# Reading a minibinder's interface with cytochrome c556

The starting design was a 91-residue minibinder that laid its fifth helix against helices of cytochrome c556 from Paenochrobactrum. All structures and binding outcomes described here were computed predictions, not measurements.

Target sequence: MRKFLMISTALALFSGIAHADVIEDRKAIMKDIGKSVGVMGAMMKGEAPFDSEKAIEALKTIQVSADKYDPVALFPEGSDKGGETEAAPAIWQNMEDFTAHVNKFREDAAKAATATPQDLDQLKPVFQQVAANCSACHEIYRIKK

Starting binder sequence: SEEEREKVVEEMEDLLENFNDDPQEAIEKFKALVEENPEEVYEYLKENFGDYGAFDFEDEEFKENFKEEILKYSEEQLEDLLFVLRTLYML

A model of the two together, with the target as the first chain:
């Protein structure tokens, strides 16, 4: 009886510790996306001059980050715990829909990565189309701060 | 003050969350916050968005002139700014 309880308790603690790495991995991917958003944002609001090469690189970096964001690998059962995470339990209640949102983001990021915006008027609609995925997914699947 | 900081946090989060529903209302709320609590808004932006490179928080001239610089923005520039901030907030 006590041996089984200790094993169960140890497994729960071990599972929590095992999830810390995936939580940090998915947060790091989102931080990289945020830096690409920031680069383009500085151009769009006039803080930095428009730079086509930096805009193209930022869009391609979002595609690379989106391709790393694998729901199966990064959202194992129970990984709403075991670290500092804003992942909502709804992800695991609706994994098929969550995965569909991630796939939509990947598709939109891939389309955006083929763009070669030459000015802000060309950059804005490309950026807005890929960026709309952030709120569409996170309104459902991220815990509000 | 702590109360003013907490007020700014709550109102910034509200306007960013609701930006898509009514962008003009979000712009007006943001302008009012900058007008009434410029230091707290500056610190909110630095704390929550400083790592993304959308603002140059190392620029002392930007810091000293934050209120005046933001309030000179056109409505289009404010809309673009808030769209970017909402995008980063929703990450």
């Amino acid at each position: 009886m006590r041996k089984f309880l200790m094993i169960s308790t140890a497994l729960a603690l071990f599972s929590g510790i095992a999830h810390a790495d995936v939580i940090e991995d998915r947060k790091a991917i989102m931080k990289d996306i945020g830096k690409s958003v920031g680069v383009m944002g500085a151009m769009m609001k006039g803080e930095a001059p428009f730079d086509s090469e930096k805009a193209i690189e930022a869009l391609k970096t979002i595609q690379v980050s989106a391709d790393k964001y694998d729901p199966v690998a990064l959202f194992p059962e129970g990984s709403d715990k075991g670290g500092e995470t804003e992942a909502a339990p709804a992800i695991w209640q609706n994994m098929e829909d969550f995965t569909a949102h991630v796939n939509k983001f990947r598709e939109d990021a891939a389309k955006a990565a083929t763009a070669t915006p030459q000015d802000l008027d060309q950059l804005k609609p490309v950026f807005q189309q890929v960026a709309a995925n952030c709120s569409a997914c996170h309104e459902i699947y991220r815990i509000k701060k | 003050s702590e109360e003013e900081r907490e007020k700014v946090v709550e109102e910034m989060e509200d306007l960013l969350e609701n930006f898509n529903d009514d962008p003009q209302e979000a712009i007006e709320k943001f302008k009012a916050l900058v007008e009434e609590n410029p230091e707290e808004v500056y610190e909110y932006l630095k704390e929550n968005f400083g790592d993304y490179g959308a603002f140059d928080f190392e620029d002392e001239e930007f810091k000293e002139n934050f209120k005046e610089e933001i309030l000179k923005y056109s409505e289009e520039q404010l809309e673009d700014l808030l769209f970017v901030l909402r995008t980063l907030y929703m990450l």

Along that helix, binder Phe83, Val84, Thr87 and Leu88 covered a largely nonpolar patch that included target Val37, Gly41 and Phe127. A binder loop, Asp51 to Phe55, reached from target Lys31 to Lys45, while the backbone of the binder's tail hydrogen-bonded to target His138 and Arg142. Each mutant was made from, and compared with, the best design so far, called the parent sequence.

## The rim, the loop and the fifth helix

The first mutation was asparagine 48 to lysine, at a residue that grazed target Lys145. With it, the binder was predicted to bind much as before, and the parent sequence was kept. The new lysine put a like charge near target Lys145, apparently too peripheral to matter.

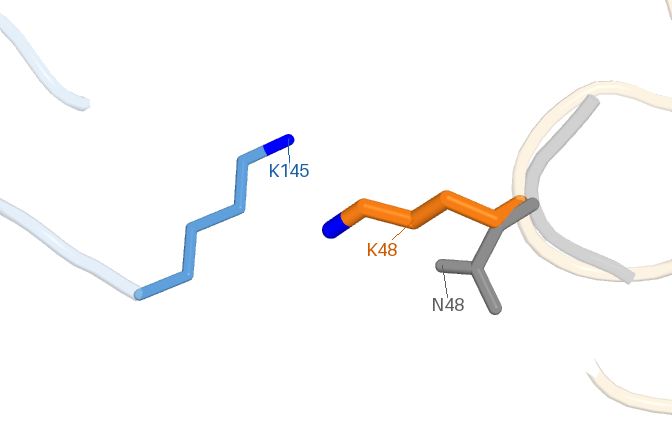
Asparagine 48 to lysine near target Lys145, with the old side chain gray, the new one orange and target residues blue. Throughout, dashed lines are the polar contacts of just the one model drawn; a bond that most other predictions lack is treated as absent in the text.

The next mutant paired alanine 54 to leucine with aspartate 80 to asparagine. Binder Ala54 had a backbone hydrogen bond to target Lys45, and Asp80 a salt bridge to target Lys124. Swapping in both gave a stronger predicted binder, which became the parent sequence.

Leu54 kept the backbone bond and settled against target Gly41 and Lys45. Asn80 hydrogen-bonded to target Lys124 and the Met44 backbone, and binder Gln77 gained a bond to the backbone of target Lys45. Added packing and hydrogen bonding could both have helped, so neither mutation earned sole credit.

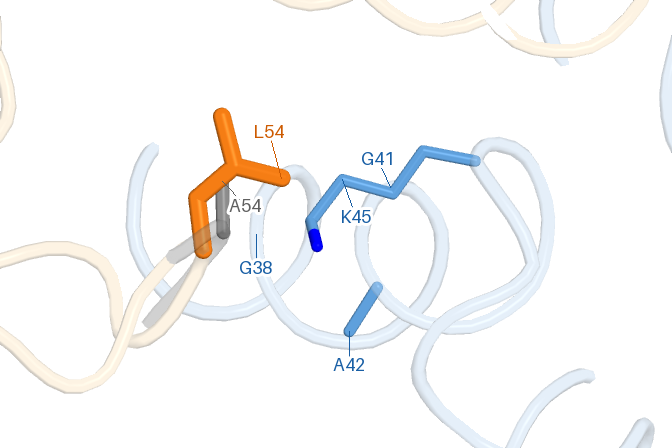
Alanine 54 to leucine beside target Gly38, Gly41, Ala42 and Lys45.

Threonine 87 to alanine shortened a side chain resting on target Val37, Phe127 and Ala131. Per the model, it probably impaired recognition, and it was dropped. Alanine lost target Val37 and only brushed Phe127, Ala131 and Cys134, likely leaving the center of the interface underfilled.

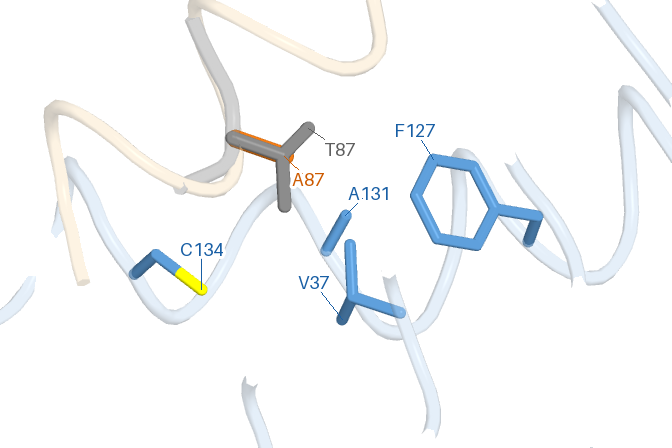
Threonine 87 to alanine among target Val37, Phe127, Ala131 and Cys134.

Leucine 54 to histidine changed the residue lying against target Gly41 and Lys45. Its effect on binding was modelled, and the call was strongly unfavorable. The binder could no longer be placed reliably. A rigid, polar ring may fit poorly where a glycine exposes the target's backbone.

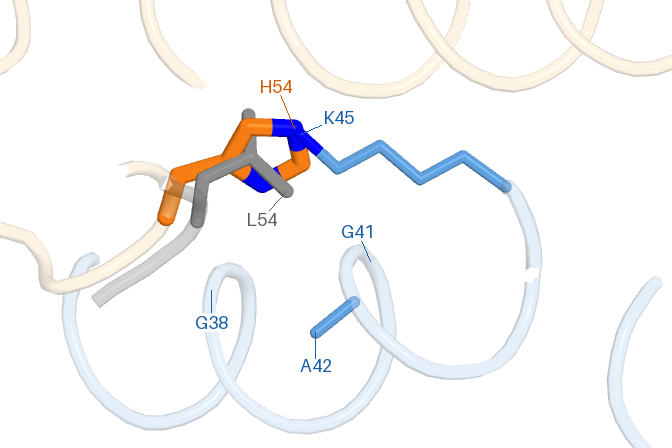
Leucine 54 to histidine beside target Gly41 and Lys45.

Glutamate 17 to aspartate shortened the binder's salt-bridge partner for target Lys144. When introduced, it had essentially no effect on predicted binding and was not kept. Asp17 made no lasting contact, suggesting that this outlying bridge contributed little.

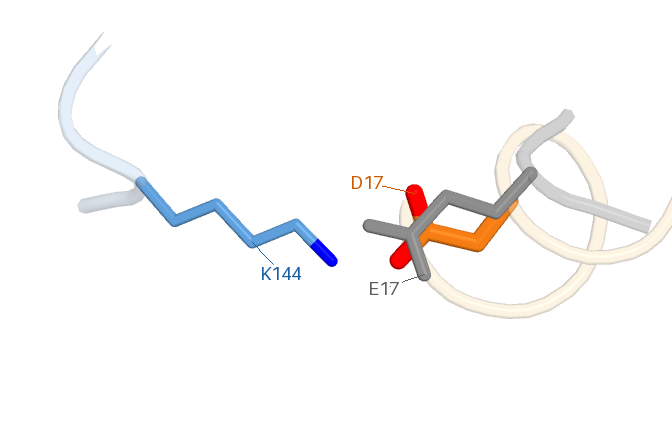
Glutamate 17 to aspartate near target Lys144.

## The nonpolar patch and the neighboring loop

One mutant combined leucine 81 to tyrosine, phenylalanine 83 to tryptophan and leucine 88 to isoleucine. On the target, the first had touched Lys45, the second Phe127 and Gln128, and the third Gly34 and Val37. With these mutations, the binder was expected to bind far less avidly. No dependable complex emerged. Larger rings or altered branching might have crowded the helix, but the effects could not be separated.

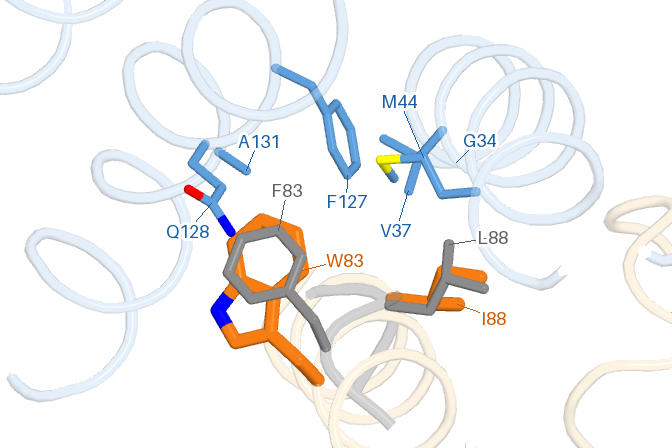
Phenylalanine 83 to tryptophan and leucine 88 to isoleucine, with target Gly34, Val37, Phe127 and Gln128.

In the loop, tyrosine 52 to glutamine came with leucine 54 to tryptophan and aspartate 56 to asparagine. Tyr52 had covered target Lys31, Gly34 and Lys35, Leu54 had met target Gly41 and Lys45, and Asp56 had no regular partner. The swaps left a much weaker predicted binder, with its position uncertain. Losing the tyrosine's flat surface or overfilling position 54 were both plausible causes.

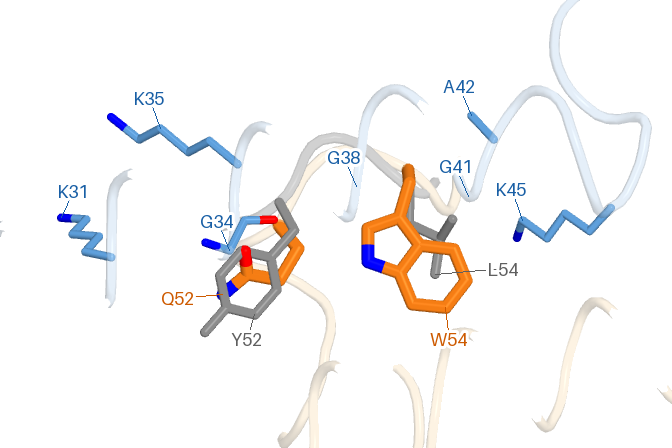
Leucine 54 to tryptophan and tyrosine 52 to glutamine, with target Lys31, Gly34, Lys35, Gly41 and Lys45.

Phenylalanine 83 to leucine replaced the ring that leaned on target Phe127 and Gln128. Per the model, it probably enhanced recognition, and it joined the parent sequence. Leu83 held both contacts and added target Lys124. The smaller, more flexible side chain may have fitted better while staying nonpolar.

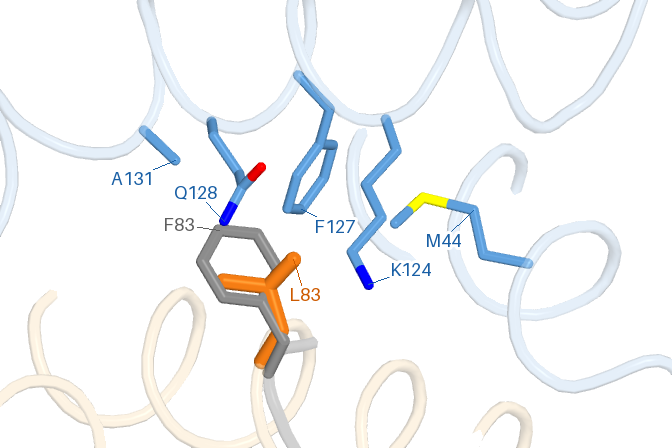
Phenylalanine 83 to leucine against target Lys124, Phe127 and Gln128.

Glycine 53 to tyrosine was then paired with leucine 83 to asparagine. Gly53 had skimmed target Ala42, while Leu83 sat against target Lys124, Phe127 and Gln128. The computed verdict on binding was strongly unfavorable.

Tyr53 reached target Lys35 and Val39, but Asn83 traded its packing for a hydrogen bond to target Gln128. Binder Glu69 approached the like-charged target Glu47, and the bridge to target Lys124 passed from binder Glu79 to Glu76. Lost nonpolar contact, or a shift forced by the tyrosine, could explain the decline.

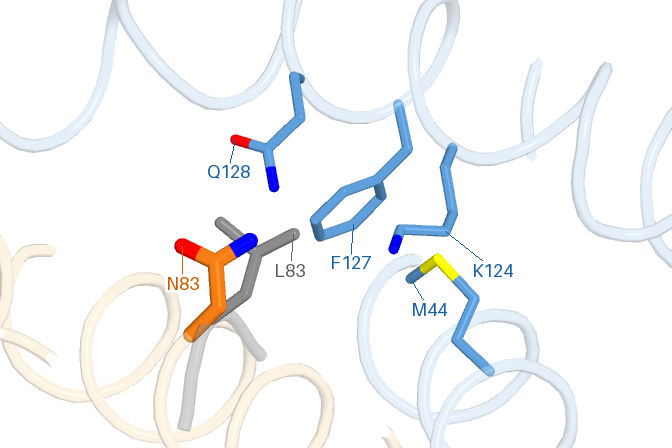
Leucine 83 to asparagine against target Lys124, Phe127 and Gln128.

Leucine 54 to asparagine put an amide where leucine had met target Gly41 and Lys45. Once introduced, it severely impaired predicted binding. The backbone bond survived, but the packing vanished. Binder Tyr73 also lost its bond to target Lys45, and binder Val84 its contact with target Phe127. Asparagine is close to leucine in shape, so polarity was the likely problem.

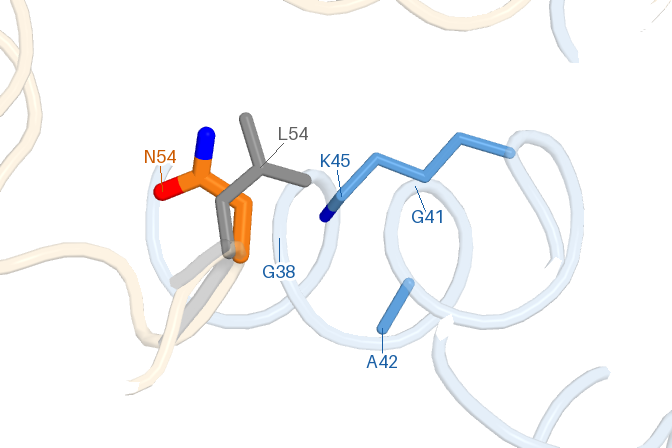
Leucine 54 to asparagine beside target Gly41 and Lys45.

Aspartate 51 to glutamate lengthened a residue salt-bridged to target Lys31. With it, the binder was predicted to bind about as before, so the parent sequence stood. Glu51 only grazed target Lys31 and Lys35, implying that this bridge was also dispensable.

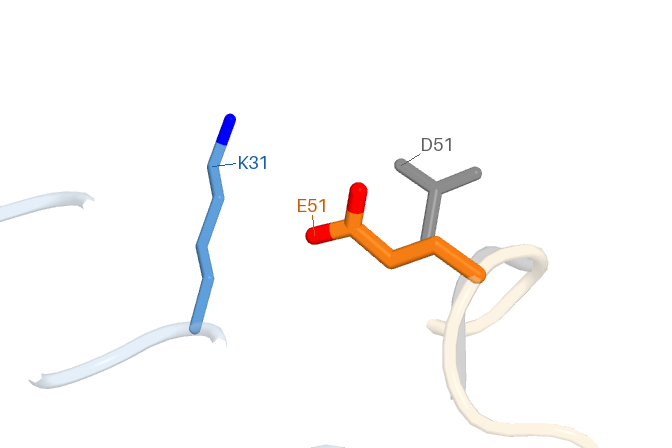
Aspartate 51 to glutamate near target Lys31.

Another mutant carried phenylalanine 55 to glutamate, valine 84 to alanine and threonine 87 to methionine. Phe55 had touched target Lys45; Val84, target Gly41, Met44 and Phe127; and Thr87, target Val37, Phe127 and Ala131. Swapping these in produced a far weaker predicted binder, with no trustworthy arrangement on the target. A cavity at 84, crowding at 87 or lost ring packing at 55 could each have contributed.

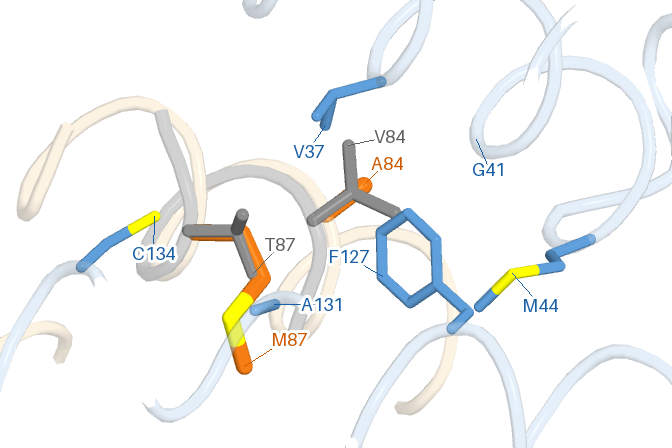
Threonine 87 to methionine and valine 84 to alanine, with target Val37, Gly41, Met44 and Phe127.

Aspartate 51 to glutamate returned alongside valine 84 to glutamine, altering the partner of target Lys31 and the residue nestled among target Gly41, Met44 and Phe127. Per the model, recognition probably suffered greatly, and the binding geometry was unresolved. Since Glu51 alone had been neutral, Gln84 was the likely cause, perhaps by pushing a longer, polar group into a snug nonpolar site.

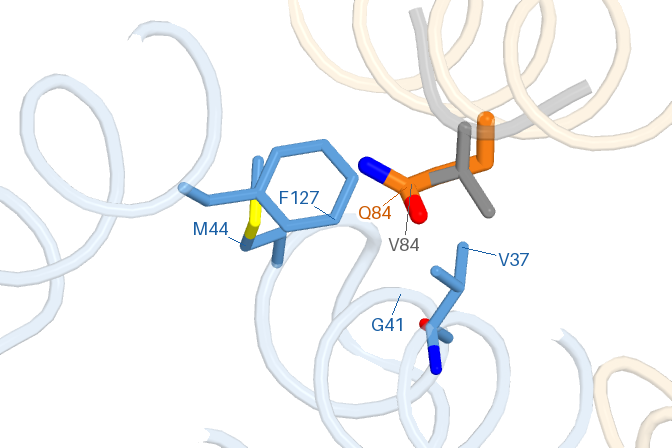
Valine 84 to glutamine among target Val37, Gly41, Met44 and Phe127.

## The outer surface and the chain ends

Asparagine 37 to histidine changed a binder loop residue with no sustained target contact. Its effect on binding was modelled, the call was neutral, and it was left behind. His37 also stayed clear of the target, which probably explained the indifference.

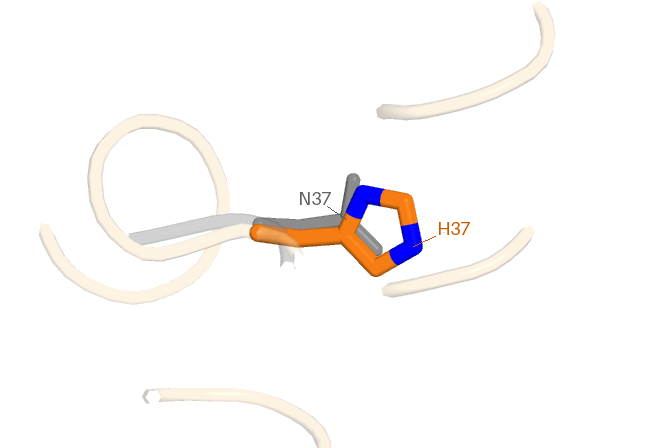
Asparagine 37 to histidine, with no target residue close enough to draw.

Arginine 86 to asparagine was combined with leucine 91 to glutamine. Arg86 had lightly touched target Ser135 and Glu139, while Leu91 lay on target Met30 and Ile33, with backbone bonds to target His138 and Arg142. Introduced together, they impaired predicted binding.

Asn86 lost contact. Gln91 kept the backbone bonds, touched target Met30 and Cys134 and bonded to the Met30 backbone, but left Ile33. Binder Leu54 also picked up target Gly38. These gains apparently did not repay the loss of the leucine, the arginine or both.

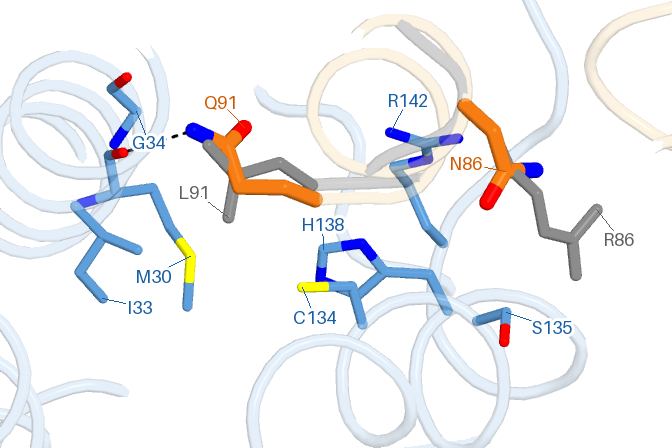
Leucine 91 to glutamine and arginine 86 to asparagine, with target Met30, Ile33, Cys134 and Ser135.

Leucine 91 to tyrosine changed only that terminal residue over target Met30 and Ile33. With it, the binder was expected to bind much less avidly. Tyr91 rested on target Met30 and His138, but the Ile33 contact and the backbone bonds disappeared. The bulky ring probably displaced the tail.

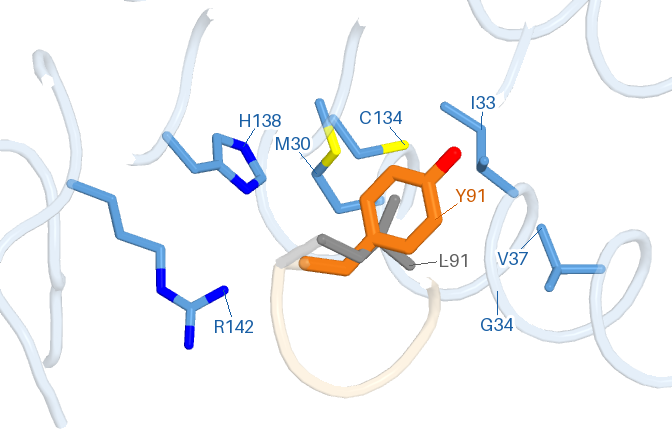
Leucine 91 to tyrosine among target Met30, Ile33, His138 and Arg142.

Serine 1 to glycine, glutamate 35 to lysine and glutamate 79 to aspartate came together. Of these binder residues, only Glu79 had consistently engaged the target, through a salt bridge to its Lys124. Swapping them in gave a stronger predicted binder and a new parent sequence. Asp79 kept the bridge and the other two still lacked steady partners, so the contacts did not explain the gain.

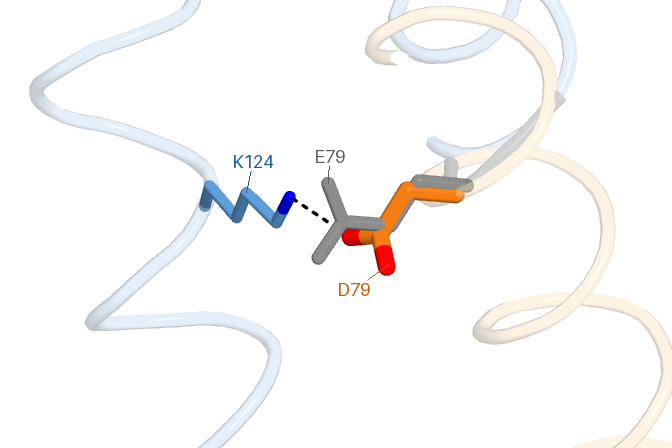
Glutamate 79 to aspartate near target Lys124.

## The whole interface

That mutant was the best design overall, predicted to bind far better than the start, with a confidently modelled interface. It carried six mutations: serine 1 to glycine, glutamate 35 to lysine, alanine 54 to leucine, glutamate 79 to aspartate, aspartate 80 to asparagine and phenylalanine 83 to leucine.

Final binder sequence: GEEEREKVVEEMEDLLENFNDDPQEAIEKFKALVKENPEEVYEYLKENFGDYGLFDFEDEEFKENFKEEILKYSEEQLDNLLLVLRTLYML

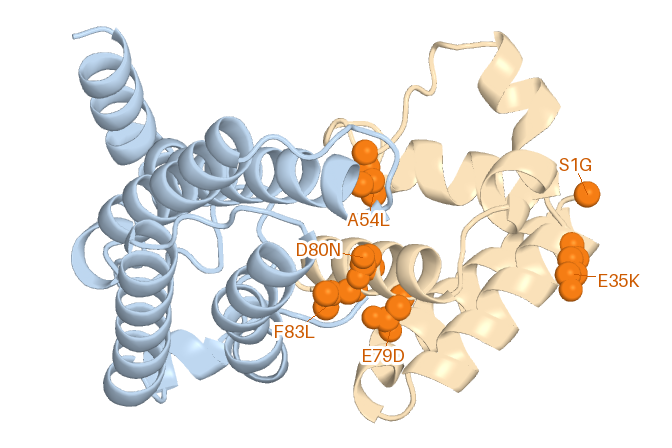
The final complex, with the target pale blue, the binder pale orange and side chains that differ from the start as orange spheres.

The predictions favored modestly sized, mostly nonpolar side chains against this target. On the binder's helix, that meant Leu83, Val84 and Thr87 around target Phe127. In the loop it meant Leu54 over target Gly41 and Lys45, and at the tail Leu91 on target Met30 and Ile33, with its backbone bonds intact. The best design also met target Lys124 with Asp79 and Asn80, although neither was tested alone.

Outlying salt bridges from binder positions 17 and 51 appeared to matter little. The predictions argued against polar side chains at 54 and probably 84, shrinking 87 to alanine, and a bulky ring at 91. At 83, leucine outperformed phenylalanine, while tryptophan and asparagine were seen only in combinations that fared poorly.